Q: The target is a cytotoxin from the Parcubacteria group, or possibly one domain of it: MSLLFTEPFKRDYGELPAKIQQALDKALKLLMSNARHPSLRARKLPGTEIWYARITRDYRFTFQHAGDSVILRRTGTHDILKRERKI

The starting binder is a nanobody: QLQLVESGGGLVQAGGSMRLSCAASGTSFIPYVGWHRQAPGKQRELVARIVLSDTYYDDSVKGRFTISRDNTKNTVYLQMNSLKVEDTAVYYCAADLRVSPSSTGPFKYWGQGTQVTVSS

Predicted structure:
Amino acid sequence: MSLLFTEPFKRDYGELPAKIQQALDKALKLLMSNARHPSLRARKLPGTEIWYARITRDYRFTFQHAGDSVILRRTGTHDILKRERKI
Amino acid sequence: QLQLVESGGGLVQAGGSMRLSCAASGTSFIPYVGWHRQAPGKQRELVARIVLSDTYYDDSVKGRFTISRDNTKNTVYLQMNSLKVEDTAVYYCAADLRVSPSSTGPFKYWGQGTQVTVSS
């Protein structure tokens, strides 16, 4: 599968600490090879088509499926999940 | 609105070194960046690419060229060592916002190029 980087996601990425950016790169590689990899702990937000996955204990990213692609939406602390629910 | 601007090219003697820079604007991060080159009368060829944190090199430059990225400056570099006359070309920075396991191109966004001339 391929990843599509959105402008909001790219902005969020730039605001992450360097250590978290490195961890996110690893998580994205895992997502491309196996979206069900256990370390991602991928889950769907109830009532939406938006998924979230683990980067570290305190950091997440959100995505949605679009055919053979995954659209990367947001990344940051757990607070991004609250923002996704308001959509 | 994504713009790529190459710099750092010029004239260098064979055996010398040079570092090219590709500065990006209109975006905060570029996940997939490649350096290409085109010599007069030849087809444009991929020289090196960086996909997230992974790097790849064409066999003709492996061991001599190093691609790297500085996310704080939104800039990608190509360090070229042990330059040969055959490395003379216009070097282009190219980028894509899509990443896949087989990301080989084509790249969607291109810079204007920077000339590298290696003299004997």

Where do they meet?

A: The site spans a target strand carrying Ser2 to Phe5 and helices bearing Lys10, Tyr13, Asp25, Leu28, Lys29 and Met32. The binder's CDR3 pairs with the strand backbone, CDR1 lies by Lys10, and CDR2 by Lys29. Numbering is sequential along each chain, not by an antibody scheme. All structures and outcomes here are computed, not measured.

Q: What does L97N do in CDR3?

A: Predicted affinity increases sharply, and this variant becomes the baseline. Asn97 keeps the backbone hydrogen bond to target Phe5 and adds a bond to Lys10, suggesting that an amide suits this spot better than leucine. Binder Thr27 and Arg98 also gain hydrogen bonds to target Glu7 and Ser2, respectively.

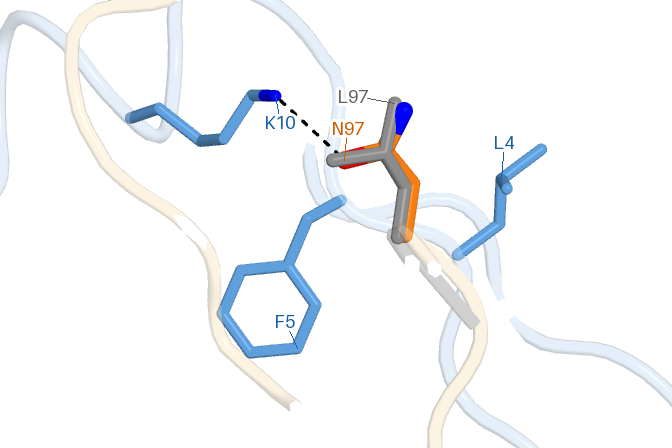
L97N beside target Phe5 and Lys10, with the old side chain gray, the new one orange and target residues blue. Throughout, dashed lines are the polar contacts of just the one model drawn; only those that persist from model to model count as bonds in the text.

Q: How about S28Y with R98L?

A: Predicted affinity holds steady, so the baseline stays. Tyr28 in CDR1 lies against target Lys10 and Arg11, while Leu98 touches target Ser2 and Leu4 but lacks arginine's hydrogen bonds to Ser2 and Ser69. Gains and losses may cancel.

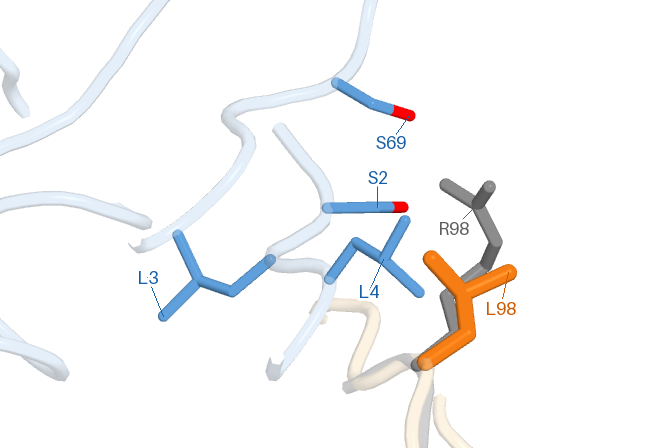
R98L near target Ser2, Leu4 and Ser69.

Q: And P101L, further along CDR3?

A: Predicted affinity is essentially unchanged, and the baseline keeps proline. Pro101 only grazes target Met1 and Met32; leucine rests on Met32 and Ser33, without evident benefit.

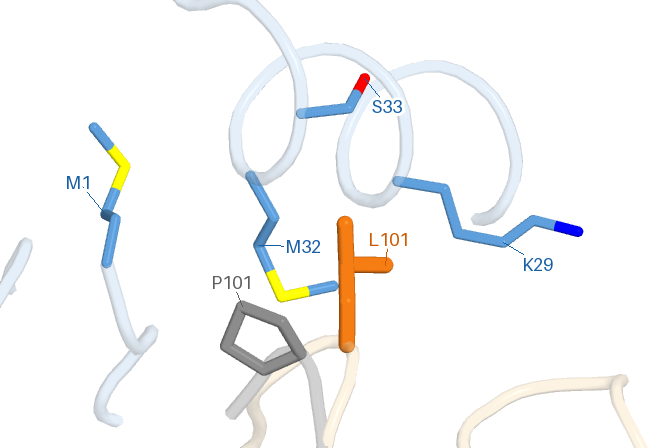
P101L near target Met32 and Ser33.

Q: What about L52R, R98Y and P101V?

A: Predicted affinity decreases steeply, and the binder cannot be placed reliably. Leu52 in CDR2 normally sits against target Phe5, Asp25 and Leu28. Arginine may suit that partly oily patch poorly, but any of the changes could be responsible.

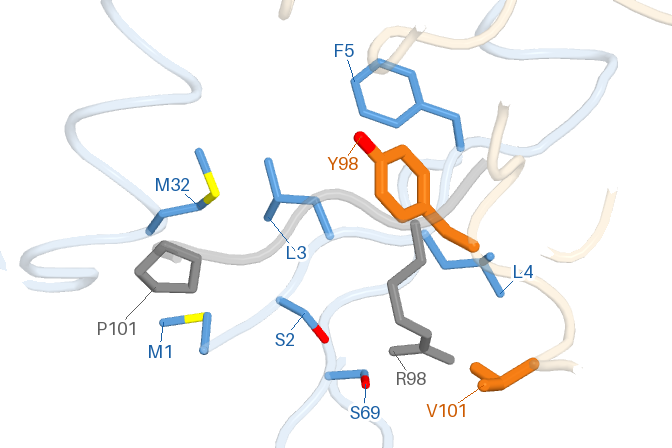
R98Y and P101V overlaid on the baseline pose, near target Ser2 and Met32.

Q: Does S53T in CDR2 matter?

A: It leaves predicted affinity about level and is not kept. Threonine preserves the hydroxyl and the hydrogen bond to target Lys29, adding contact with Asp25.

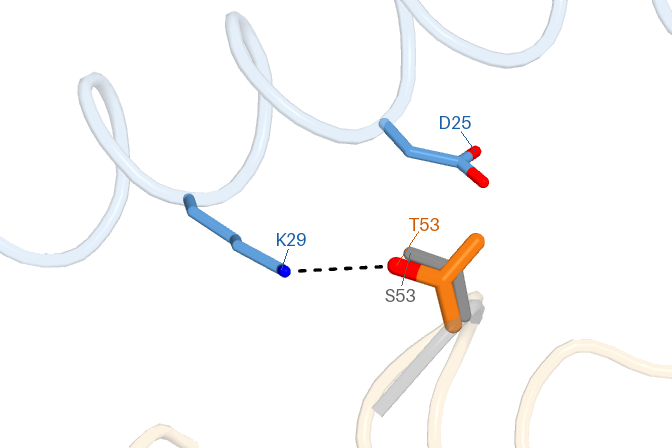
S53T beside target Asp25 and Lys29.

Q: What happens with F29M and N97Y?

A: There is a large decrease in predicted affinity. Met29 in CDR1 still touches target Phe5, Lys10 and Tyr13, but both changed positions lose hydrogen bonds to Lys10. That may outweigh a new salt bridge from binder Arg69 to target Asp25.

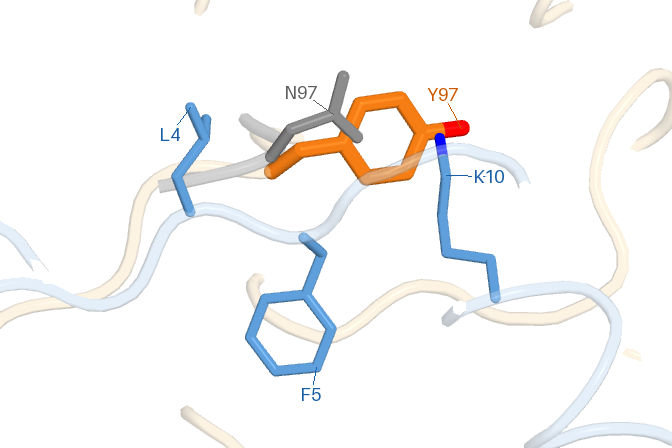
N97Y beside target Phe5 and Lys10.

Q: And F29V, L52K and V99W?

A: Predicted affinity decreases greatly, with no dependable pose. All three original side chains touch target Phe5, so shrinking one, charging another and enlarging the third plausibly disrupts a shared hydrophobic cluster.

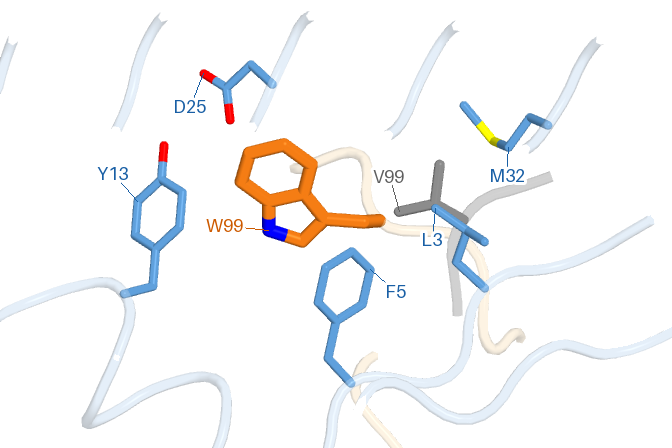
V99W with target Leu3, Phe5 and Met32.

Q: How do T27R, S53Y and N97D fare?

A: They decrease predicted affinity. Asp97 forms a salt bridge with target Lys10 but sits near the like charge of Glu7. Arg27 loses threonine's hydrogen bonds to both residues, and Tyr53 loses the bond to target Lys29. Repulsion and lost bonds could each contribute.

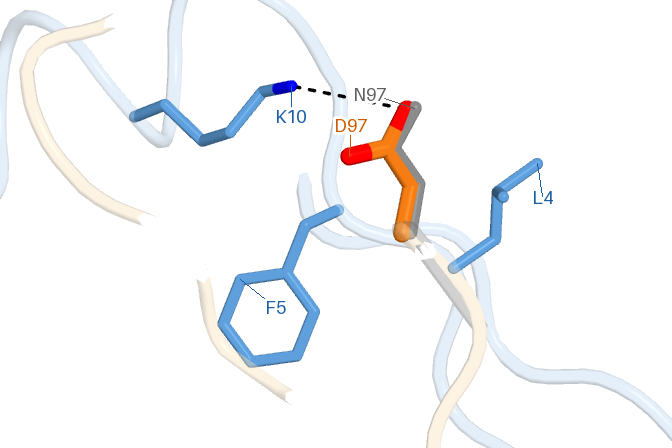
N97D beside target Phe5 and Lys10.

Q: What of G26K, F29I and P101G?

A: Predicted affinity hardly moves, and the baseline stands. Binder positions 26 and 101 make little contact before or after. Ile29 retains only target Tyr13 among phenylalanine's partners; a new hydrogen bond from binder Asn71 to target Gln21 may compensate.

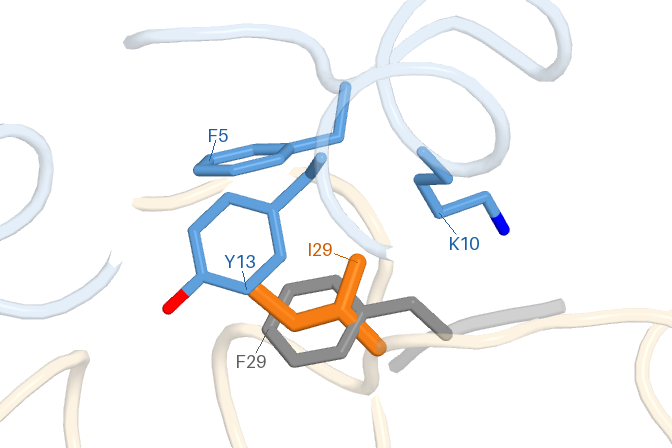
F29I among target Phe5, Lys10 and Tyr13.

Q: What about Y32L with S53R?

A: Predicted affinity increases, and both changes enter the baseline. Arg53 gives up serine's bond to target Lys29 for a salt bridge with Asp25, a hydrogen bond to Gln21 and contact with Gln22. Its reach and charge are the likely explanation. Binder position 32 has no stable target contact either way, though an indirect effect remains possible.

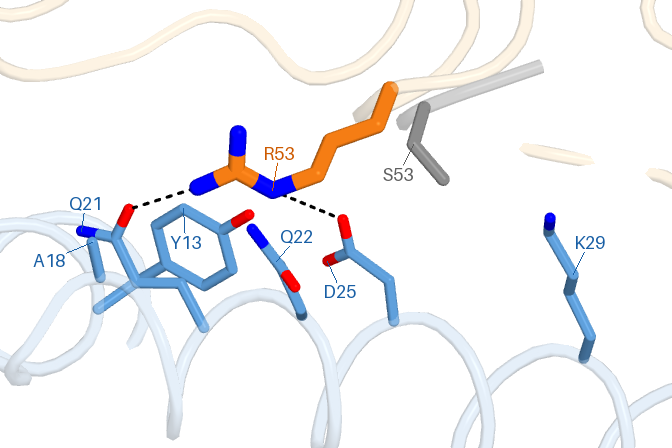
S53R near target Gln21, Gln22, Asp25 and Lys29.

Q: And V99I, P101L and P106D, all in CDR3?

A: Together they increase predicted affinity and are carried forward. Ile99 keeps valine's backbone bond to target Leu3 and its contacts with Phe5 and Met32, and now also nestles against Leu3. Leu101 reaches target Met32 and Ser33, while position 106 makes no lasting contact. Since P101L alone is neutral on an earlier baseline, Ile99 is a plausible contributor, though its effect is not isolated.

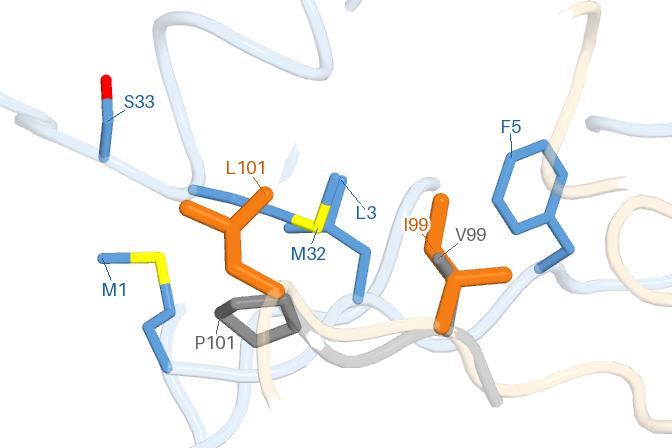
V99I and P101L beside target Leu3, Phe5, Met32 and Ser33.

Q: What do R53Q and I99L do?

A: Predicted affinity decreases sharply. Gln53 hydrogen-bonds to target Tyr13 and Asp25 but cannot form the salt bridge. Leu99 keeps the backbone bond yet loses the packing against target Leu3. Charge at one position and branching at the other may both matter.

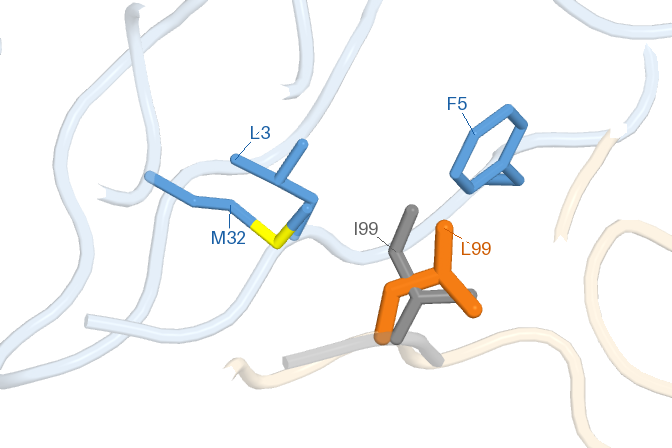
I99L among target Leu3, Phe5 and Met32.

Q: How about F29L with I99V?

A: This pair decreases predicted affinity. Leu29 holds none of phenylalanine's contacts steadily, and Val99 packs only against target Met32. Both withdraw from target Phe5, probably loosening the hydrophobic cluster.

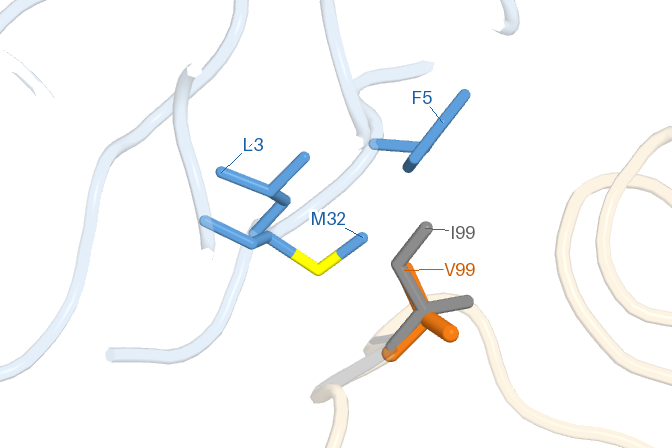
I99V among target Leu3, Phe5 and Met32.

Q: And D54E, S100A and L101M?

A: Predicted affinity decreases. Glu54 keeps the salt bridge to target Lys29, Ala100 still touches target Ser2, and Met101 retains target Met32 while losing Ser33. These small differences do not clearly explain the result.

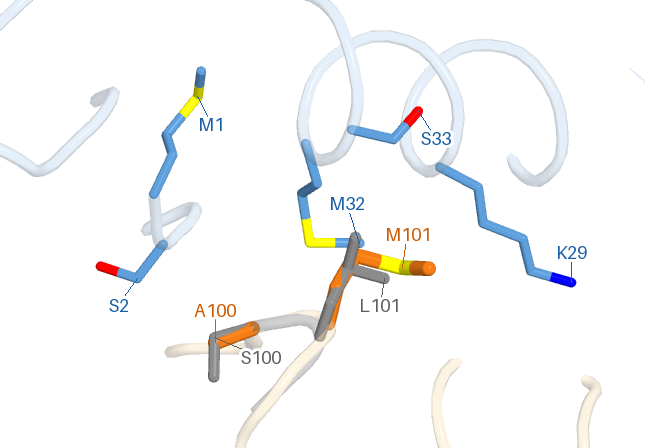
L101M and S100A near target Ser2, Met32 and Ser33.

Q: What comes of F29D, P31I and I99Y?

A: A steep decrease in predicted affinity follows, and the binding arrangement is uncertain. The replaced residues all contact target Phe5. Aspartate would bring charge to that nonpolar surface, and the larger side chains may crowd it.

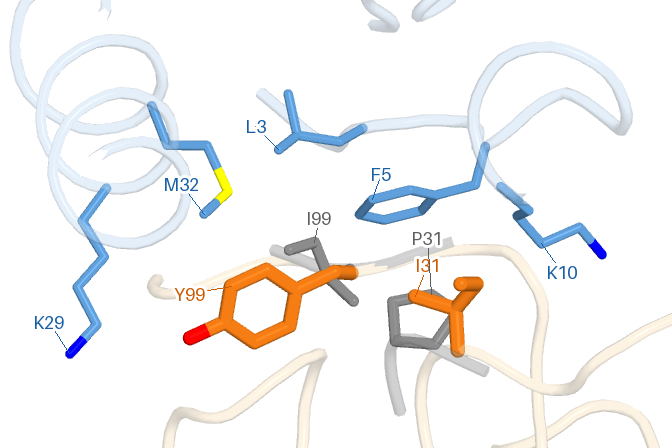
I99Y and P31I with target Leu3, Phe5 and Met32.

Q: What about P31Y, L52H and S100L?

A: Predicted affinity decreases greatly, leaving no trustworthy pose to inspect. In the baseline, Pro31 and Leu52 touch target Phe5, and Ser100 touches target Ser2. Added bulk, added polarity or the loss of proline's rigidity might be responsible.

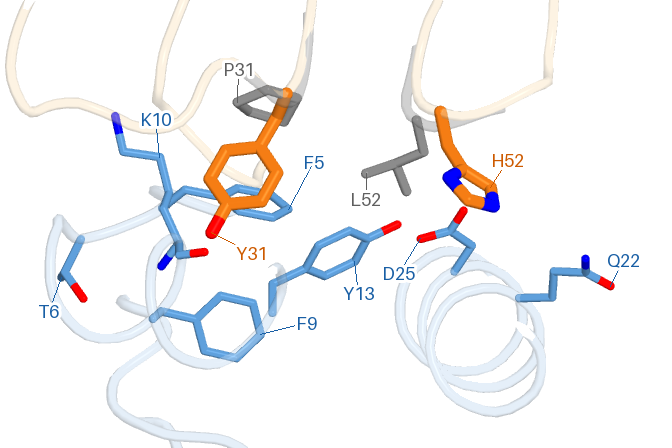
L52H and P31Y overlaid on the baseline pose, near target Phe5, Tyr13 and Asp25.

Q: And S28R, I99V and S100V?

A: The decrease in predicted affinity is large. Arg28 gains packing against target Lys10, Arg11 and Gly14, and Val100 still meets target Ser2. However, Val99 no longer packs against target Leu3, binder Arg53 loses its bond to target Gln21, and binder Arg98 leaves target Leu4. Those losses apparently outweigh the added contact.

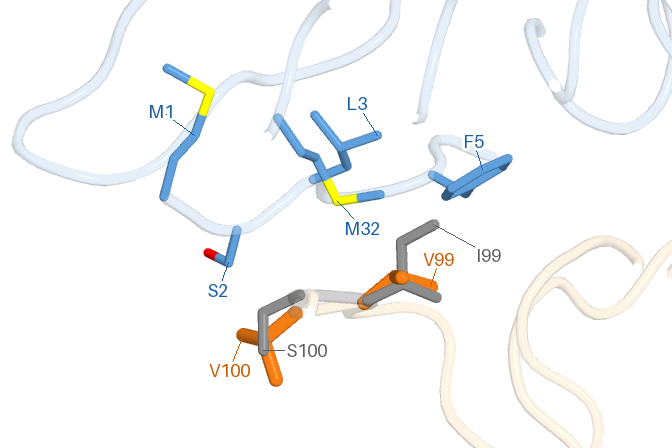
I99V and S100V near target Ser2, Leu3, Phe5 and Met32.

Q: Which design comes out best overall?

A: The one carrying Y32L, S53R, L97N, V99I, P101L and P106D, with a confidently modelled interface and predicted affinity far above the start: QLQLVESGGGLVQAGGSMRLSCAASGTSFIPLVGWHRQAPGKQRELVARIVLRDTYYDDSVKGRFTISRDNTKNTVYLQMNSLKVEDTAVYYCAADNRISLSSTGDFKYWGQGTQVTVSS

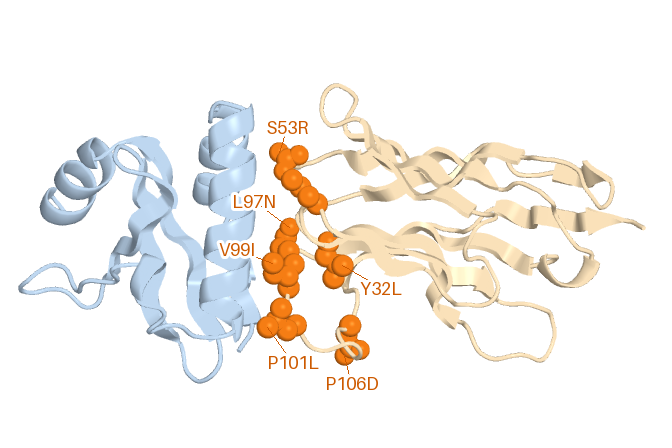
The final complex, with the target pale blue, the binder pale orange and side chains that differ from the start as orange spheres.

Q: What does this target want from a binder?

A: The predictions favor a hydrophobic cluster of binder Phe29, Pro31, Leu52 and Ile99 around target Phe5, with CDR3 backbone bonds to target Leu3 and Phe5. Isoleucine appears to fit position 99 best. Around this core, they favor matched polar partners: neutral Asn97 and Thr27 for target Lys10, a long positive Arg53 for target Asp25, and acidic Asp54 for target Lys29. Leucine at binder position 101 is compatible with target Met32.

They argue against adding charge or much bulk to the cluster, or giving up the bonds to target Lys10 and Asp25, although these warnings rest on combined changes. Extra contact at the rim does not by itself ensure higher predicted affinity.